# Designing a minibinder against an HMA domain-containing protein

The target was an HMA domain-containing protein from Actinomycetota, possibly a single domain of it.

Target sequence: MAVLQETIRVTGMRCERCVGRLAVALRGHEGLESATANLIGDVTLAWDEERTSREALLAALARAVFREASGASLVRE

Starting binder sequence: HHRKFYYRIEIIRLERGRSGKNPWVIVYIRIYIEEDGERREYVMVPIYSDKAGVSDDEIIREAYREAERLVRKIRERQ

Here is the predicted structure of the unmutated complex.
């Protein structure tokens, strides 16, 4: 099992309800190990690359109207 | 030289469920930060999979550690 981790910035994270809505969109997704969202708009995803993919997780987020913003610049310290 | 930075992490609730055969846990966290007399609130919502055999306390400790990492990042960006 290989677990990959990535932090992305998403658009649409403007209120407390939005953070909860993101959690609902991802809960129970096959292969997702964990996800953490915050009001800054950062989402940290950890997933089993054999059971799901970055693309599948982003598609789930898009169905909840969250879009990756400027993906190359979102890993921040 | 000193800076006044205070924070408090509040675990609002922990919610367990499943989607089909996939168990999940969601922790709802509010973070209060006061820096130089200004107060801010942040919300953080971790989701964990496959924690059916893990106690609420253990999950809360993990979520709390995650919240502390966020606080550290916020403090260092200021």
């Amino acid at each position: 099992m290989a677990v990959l981790q990535e932090t992305i910035r998403v658009t649409g994270m403007r209120c407390e309800r939005c953070v909860g809505r993101l959690a609902v969109a991802l809960r129970g997704h096959e292969g997702l190990e964990s996800a953490t969202a915050n009001l800054i708009g950062d989402v940290t995803l950890a997933w089993d690359e054999e059971r799901t993919s970055r693309e599948a997780l982003l598609a789930a987020l898009a169905r909840a109207v969250f879009r990756e913003a400027s993906g190359a610049s979102l890993v921040r310290e | 030289h000193h800076r006044k930075f205070y924070y408090r992490i509040e675990i609002i609730r922990l919610e367990r469920g499943r989607s089909g055969k996939n168990p999940w846990v969601i922790v709802y966290i509010r973070i209060y930060i006061e820096e130089d007399g200004e107060r801010r609130e942040y919300v953080m919502v971790p989701i964990y999979s496959d924690k059916a055999g893990v106690s609420d306390d253990e999950i809360i400790r993990e979520a709390y550690r995650e919240a502390e990492r966020l606080v550290r990042k916020i403090r260092e960006r200021q």

All structures and binding outcomes described here were predicted by computation, and none was measured.

## 1. Tyr48Trp and Ser49Gln

The binder mutations Tyr48Trp and Ser49Gln improved the modelled interface, making this candidate the parent for further changes. Trp48, on the third strand, lay against target Ser34 as tyrosine had. In the adjoining loop, Gln49 kept serine's hydrogen bonds to the target backbone at Leu32 and Glu33 and added others at Gly28 and His29. Its longer reach may have helped, but neither mutation was tested alone.

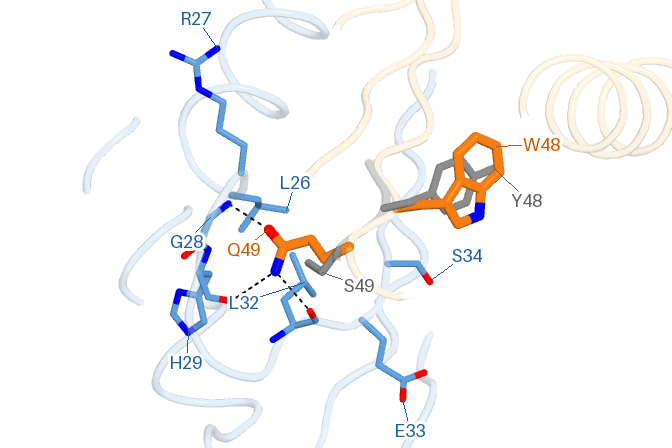
Ser49Gln and Tyr48Trp near target Gly28, His29, Leu32 and Ser34, with old side chains gray, new ones orange and target residues blue. Only one of the repeated predictions is pictured each time, with dashes for its possible hydrogen bonds; the discussion ignores those that don't recur across predictions.

## 2. Trp24Ala and Ile74Phe

Trp24Ala with Ile74Phe was strongly disfavored by the calculation, which found no reliable binding arrangement. In the parent, second-strand Trp24 rested against target Arg27, while helical Ile74 only grazed target Ile40. Losing a broad ring beside the arginine was one plausible cause.

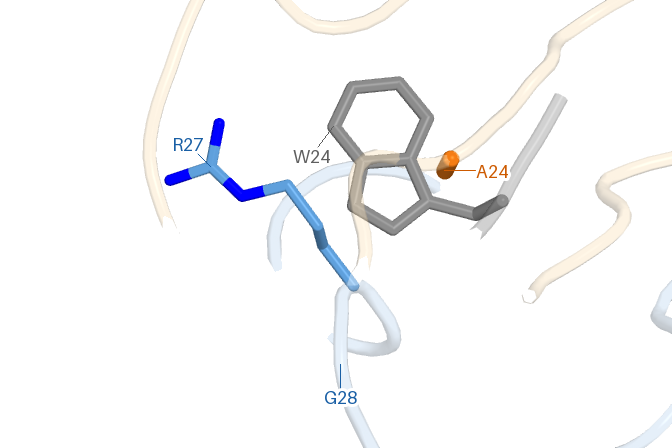
Trp24Ala beside target Arg27 and Gly28.

## 3. Ile26Tyr and Val45Leu

With Ile26Tyr and Val45Leu, the modelled interface deteriorated. Binder position 26 kept target Ala23 but lost Arg27, whereas Leu45 reached Ala23 as well as Val19. The larger side chains may have fitted less comfortably against the target helix.

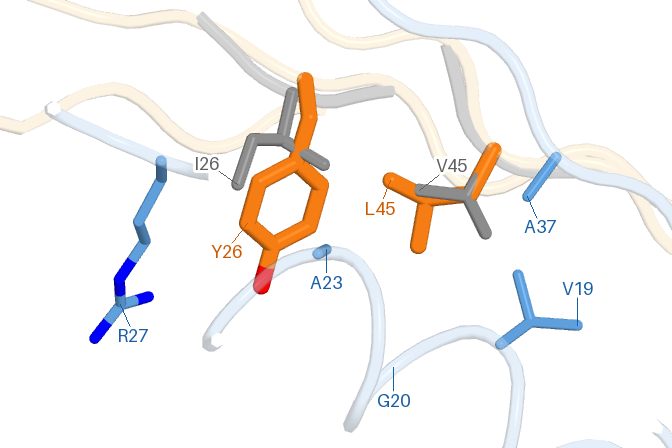
Val45Leu and Ile26Tyr with target Val19, Ala23 and Arg27.

## 4. Ile47Leu and Trp48Lys

Ile47Leu plus Trp48Lys was computed to be unfavorable. Leu47 added contacts with target Leu26 and Arg27, but Lys48 only skimmed Ser34, and binder Gln49 lost its bonds to Gly28 and His29. A flexible lysine was probably a poor substitute for the flat indole.

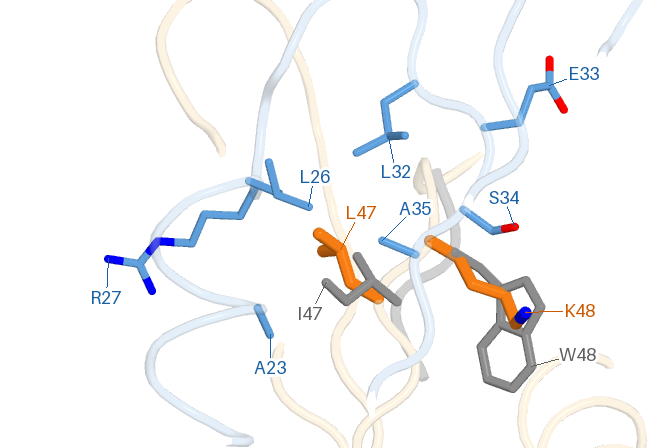
Ile47Leu and Trp48Lys among target Leu26, Arg27, Glu33 and Ser34.

## 5. Ser19Tyr and Val45Tyr

The calculation heavily disfavored Ser19Tyr with Val45Tyr and gave no dependable complex. Binder Ser19 had touched target Gly28, and Val45 had met target Val19 while pairing with the Ala37 backbone. Crowding by either ring was possible, though no contacts were available to show it.

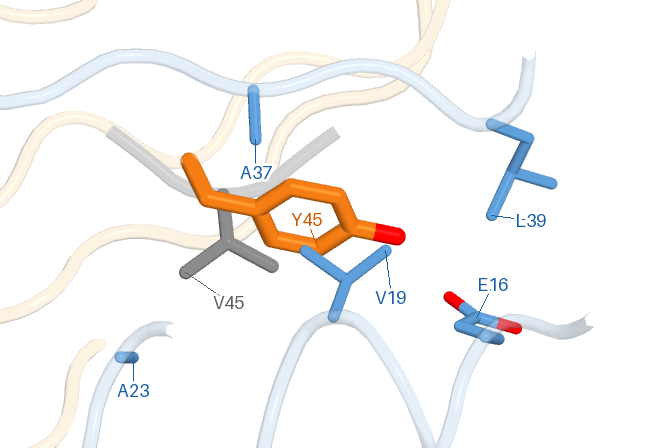
Val45Tyr near target Val19, Ala23 and Ala37.

## 6. Trp48Gln and Arg77Phe

The modelled interface deteriorated sharply with Trp48Gln and Arg77Phe. Like lysine, Gln48 scarcely reached target Ser34, and binder Gln49 again let go of Gly28 and His29. Position 77 had no consistent target partner before or after, so suspicion fell mainly on the missing tryptophan.

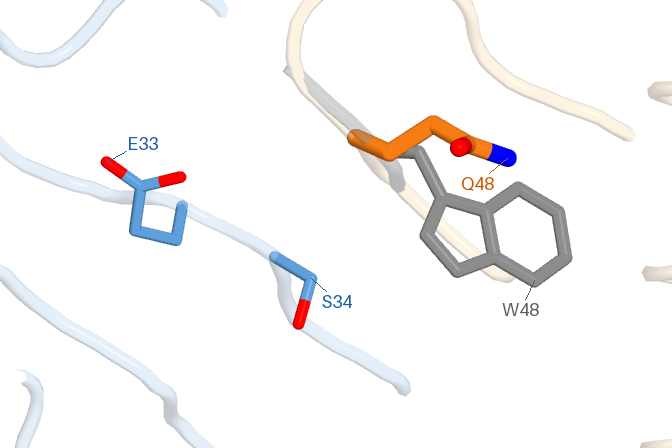
Trp48Gln opposite target Glu33 and Ser34.

## 7. Pro46Leu and Ile47Met

Pro46Leu and Ile47Met were computed to be roughly neutral, and the parent was retained. Leu46 met target Thr36 as proline had. Met47 exchanged packing against target Ala23 and Ala35 for Leu26, Arg27 and Leu32 but kept its backbone bond to Ala35, suggesting an even trade.

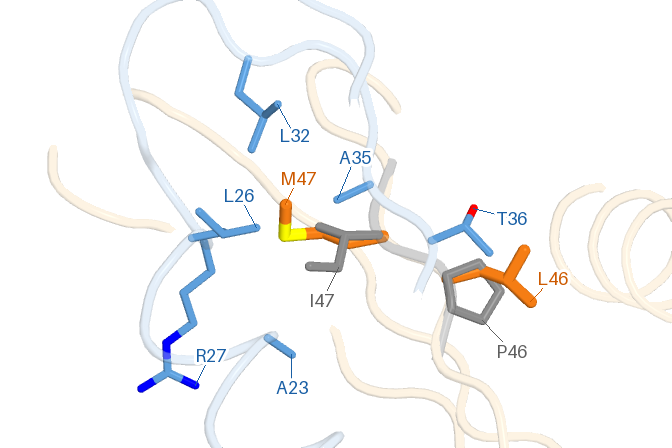
Ile47Met and Pro46Leu with target Leu26, Arg27, Leu32 and Thr36.

## 8. Trp24Leu and Ile47Val

Trp24Leu combined with Ile47Val was computed to be highly unfavorable, leaving the binder's placement uncertain. Both mutations shrank side chains that had met the target, Trp24 at Arg27 and Ile47 at Ala23 and Ala35. Hydrophobic character alone was apparently insufficient.

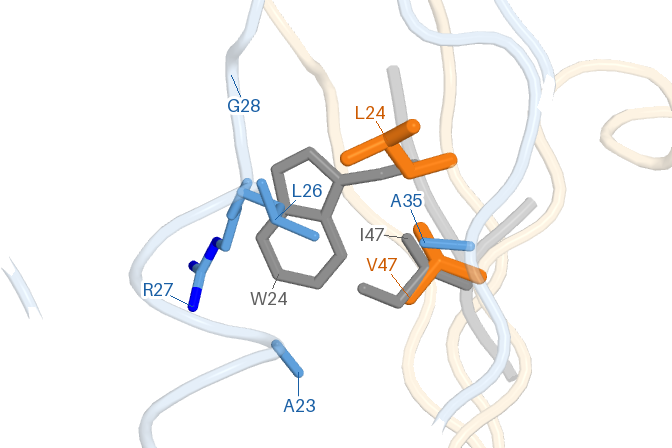
Ile47Val and Trp24Leu near target Ala23, Arg27 and Ala35.

## 9. Trp24Thr and Met44His

Trp24Thr and Met44His were strongly disfavored, and no convincing complex was predicted. Binder Met44 had lain against target Asn38. Every candidate lacking a ring at position 24 had ended this way, which implicated the contact with target Arg27, although each carried a second mutation.

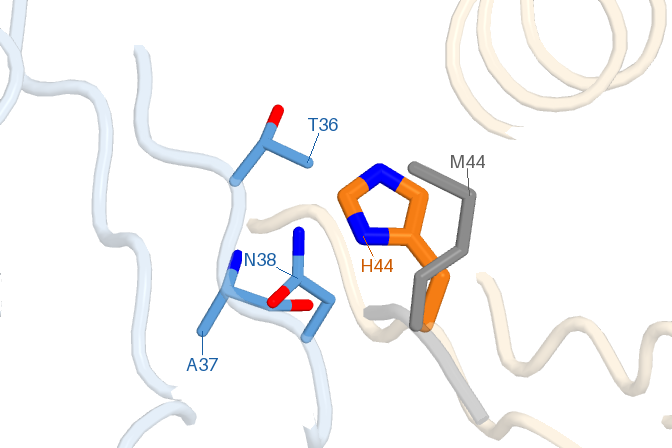
Met44His, laid onto the parent's pose, beside target Thr36, Ala37 and Asn38.

## 10. Trp24Tyr and Val43Ala

Trp24Tyr with Val43Ala was favored by the calculation and became the parent. Tyr24 kept a ring against target Arg27, which gained a salt bridge from binder Glu15. Ala43 gave up packing against target Leu39 but retained their backbone bond and its contacts with Glu16 and Val19. Smaller side chains may have let the surfaces settle together.

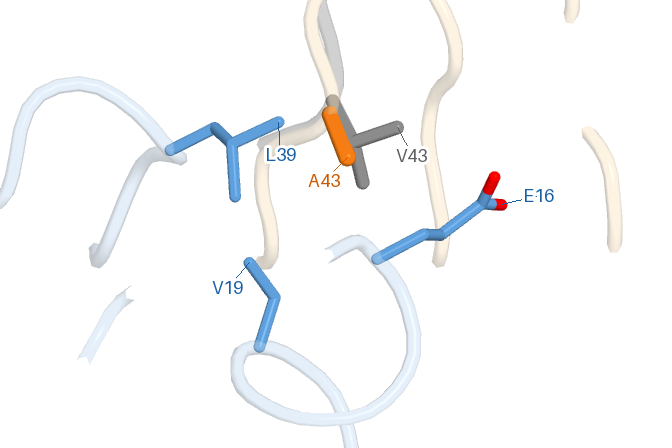
Val43Ala facing target Glu16, Val19 and Leu39.

## 11. Trp48Tyr and Leu70Phe

Trp48Tyr and Leu70Phe made the modelled interface deteriorate greatly. Tyr48 lay against target Ser34, which Trp48 only brushed in this parent, and Phe70 reached Ile40 in addition to Asn38. Binder Asn22 lost its hydrogen bond to target Glu30, but the contacts did not readily explain so large a decline.

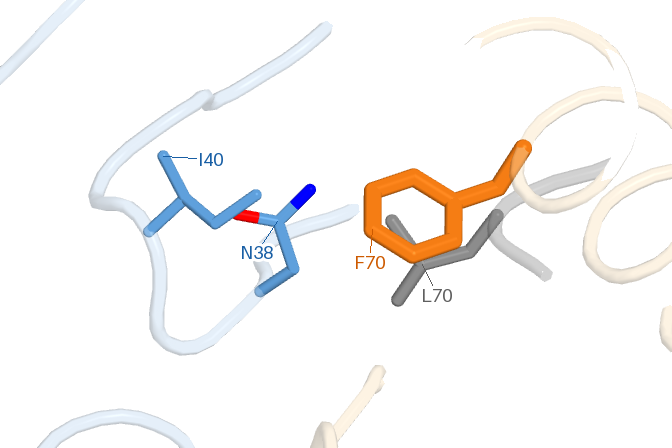
Leu70Phe beside target Asn38 and Ile40.

## 12. Arg40Tyr and Ala43Thr

Arg40Tyr with Ala43Thr was computed to be very unfavorable. Neither residue at binder position 40 engaged the target consistently. Thr43 touched target Leu39 instead of Val19, and binder Val45 lost contact with Ala23. A branched, polar side chain may have suited this largely nonpolar spot poorly.

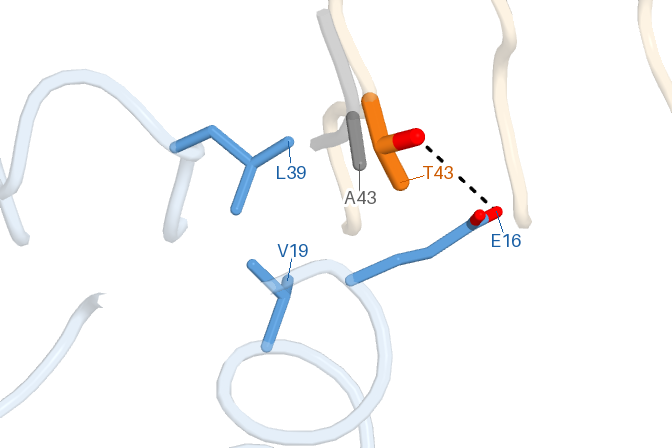
Ala43Thr with target Glu16, Val19 and Leu39.

## 13. Glu41Arg and Pro46Ala

Glu41Arg and Pro46Ala improved the modelled interface and were carried forward. Glu41 had merely grazed target Leu39, whereas Arg41 formed a salt bridge with Glu16. Position 46 stayed marginal to target Ala35 and Thr36. The new charge pair was the likelier benefit, and the gain came despite binder Gln49 losing its bonds to Gly28 and His29.

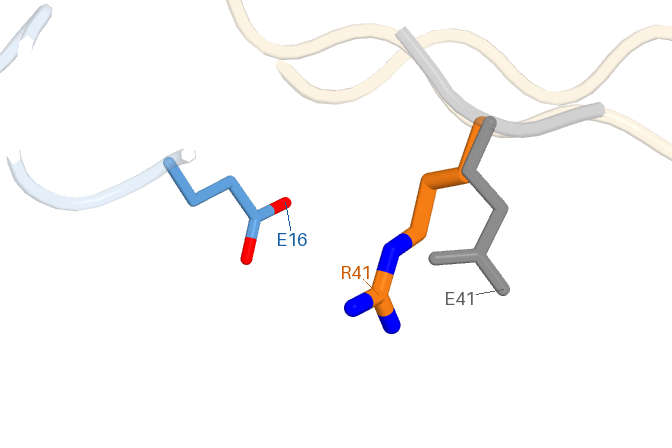
Glu41Arg and target Glu16.

## 14. Lys73Ala and Ile74Met

Lys73Ala plus Ile74Met made little computed difference and was not adopted. Alanine removed a salt bridge to target Asp42, but also a positive charge near target Arg9, while Met74 met Ile40 more fully than isoleucine had. Gains and losses may have cancelled.

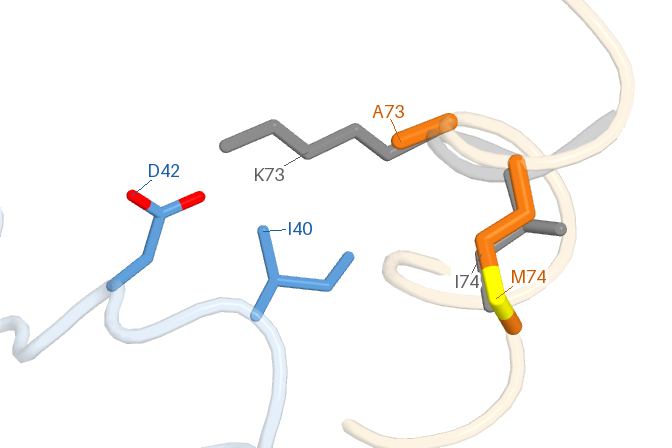
Lys73Ala and Ile74Met near target Ile40 and Asp42.

## 15. Tyr24His and Val45Asp

The calculation strongly disfavored Tyr24His with Val45Asp. His24 kept target Arg27 but lost Gly28. Asp45 gained a hydrogen bond to the target's Gly20 backbone while giving up valine's packing against Ala23 and Ala37. That bond probably could not repay the cost of stripping water from a carboxylate among nonpolar neighbors.

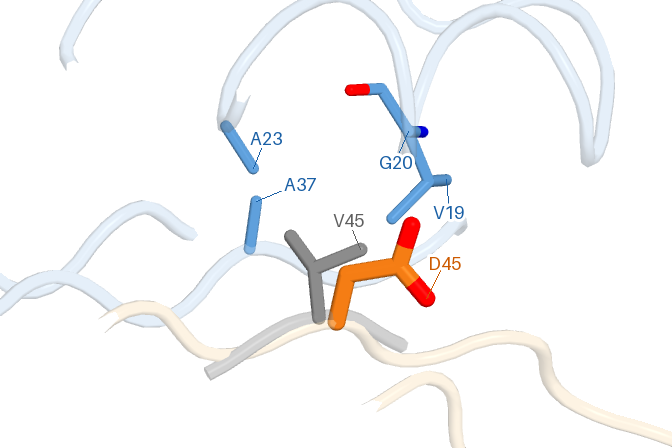
Val45Asp among target Val19, Gly20, Ala23 and Ala37.

## 16. Val45His and Ile74Asp

With Val45His and Ile74Asp, the modelled interface deteriorated severely. His45 retained valine's partners, reached target Leu22 and bonded to the Val19 backbone, while Asp74 lost isoleucine's faint contact with Ile40. The added contacts did not explain the result, but a bulky, polar ring may have been costly to bury.

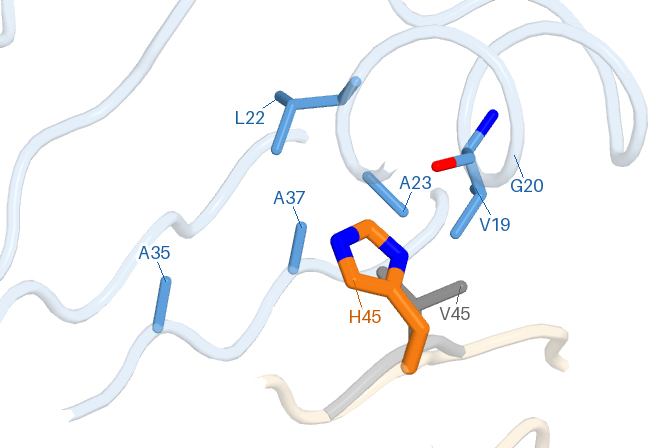
Val45His among target Val19, Leu22, Ala23 and Ala37.

## 17. Asp50Asn and Lys73Glu

Asp50Asn and Lys73Glu were computed to be favorable, and this candidate became the parent. Asn50 lightly touched target Glu33, where aspartate had made no steady contact, and binder Gln49 recovered its bonds to Gly28 and His29. Glu73 removed the like-charge pairing with target Arg9 but created one with Asp42, replacing a salt bridge. Less negative charge near Glu33 may have helped, although the contacts left the cause unclear.

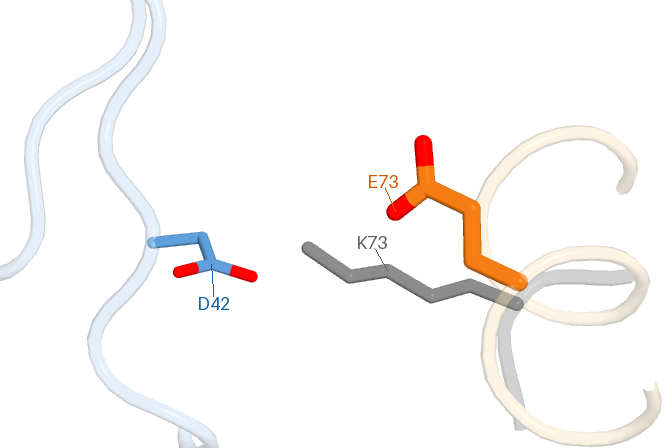
Lys73Glu next to target Asp42.

## 18. Tyr28Trp and Gln49Asp

Tyr28Trp with Gln49Asp was heavily disfavored by the calculation. Binder position 28 remained peripheral, skimming target Gly20 but no longer Ala23. Asp49 lost glutamine's bonds to the target backbone at Gly28, His29 and Leu32 and lay against Glu33. A short carboxylate, unable to donate hydrogen bonds, probably mismatched both the backbone carbonyls and that acidic neighbor.

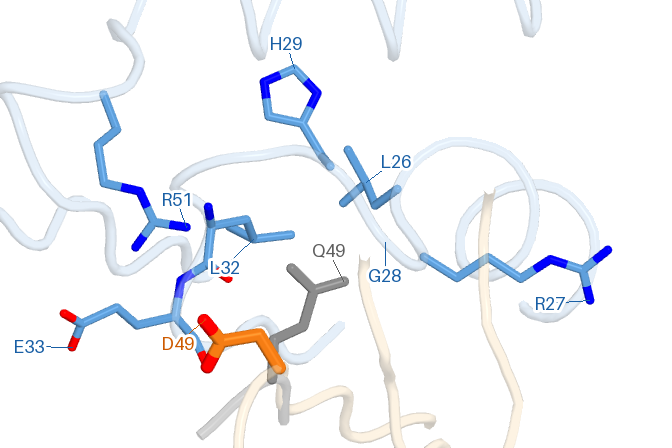
Gln49Asp beside target Gly28, His29, Leu32 and Glu33.

## 19. Gln49Ser and Leu70Phe

Gln49Ser and Leu70Phe were about neutral in the calculation, so the parent stood. Ser49 lost the bonds to target Gly28 and His29 but, unlike aspartate, kept one to Leu32. Phe70 again added target Ile40 and may have compensated. Its tolerance here pointed toward Trp48Tyr as the liability in candidate 11, although the parents differed.

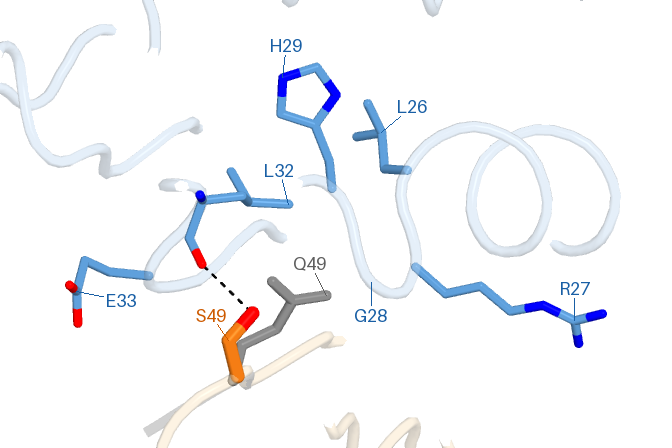
Gln49Ser beside target Gly28, His29, Leu32 and Glu33.

## What the predictions favored

Candidate 17 was the best design, with a confidently predicted interface computed to be far more favorable than the starting one. It carried Trp24Tyr, Glu41Arg, Val43Ala, Pro46Ala, Tyr48Trp, Ser49Gln, Asp50Asn and Lys73Glu.

Final binder sequence: HHRKFYYRIEIIRLERGRSGKNPYVIVYIRIYIEEDGERRRYAMVAIWQNKAGVSDDEIIREAYREAERLVREIRERQ

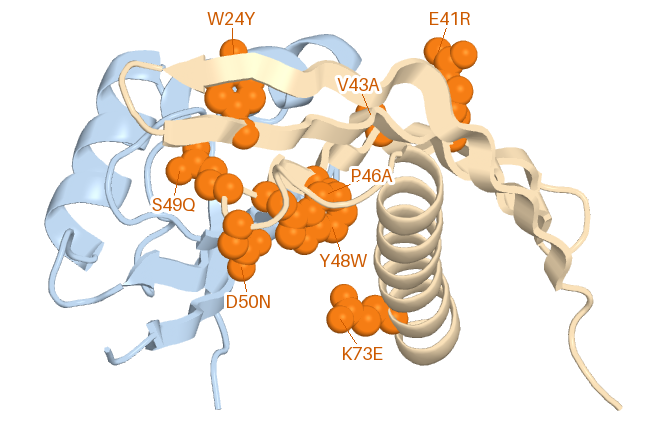
The final complex, with the target pale blue, the binder pale orange and side chains that differ from the start as orange spheres.

The predictions favored a binder strand whose positions 43, 45 and 47, followed by loop position 49, paired with the target backbone at Leu39, Ala37, Ala35 and Glu33. Modest nonpolar side chains faced the target helix: alanine at 43, valine at 45, and isoleucine or perhaps methionine at 47.

Around this core, the preferred binder had tyrosine or tryptophan at 24 against target Arg27, tryptophan at 48 over Ser34, and a neutral hydrogen-bond donor at 49. Binder Arg30 and Arg41 complemented target Glu16, and binder Glu15 paired with Arg27. Helix positions 70 and 73 appeared more permissive.

The calculations argued against removing the ring at binder position 24, replacing Trp48, or placing threonine at 43, larger or polar residues at 45, or aspartate at 49. Because mutations came in pairs, each of these preferences remained an inference.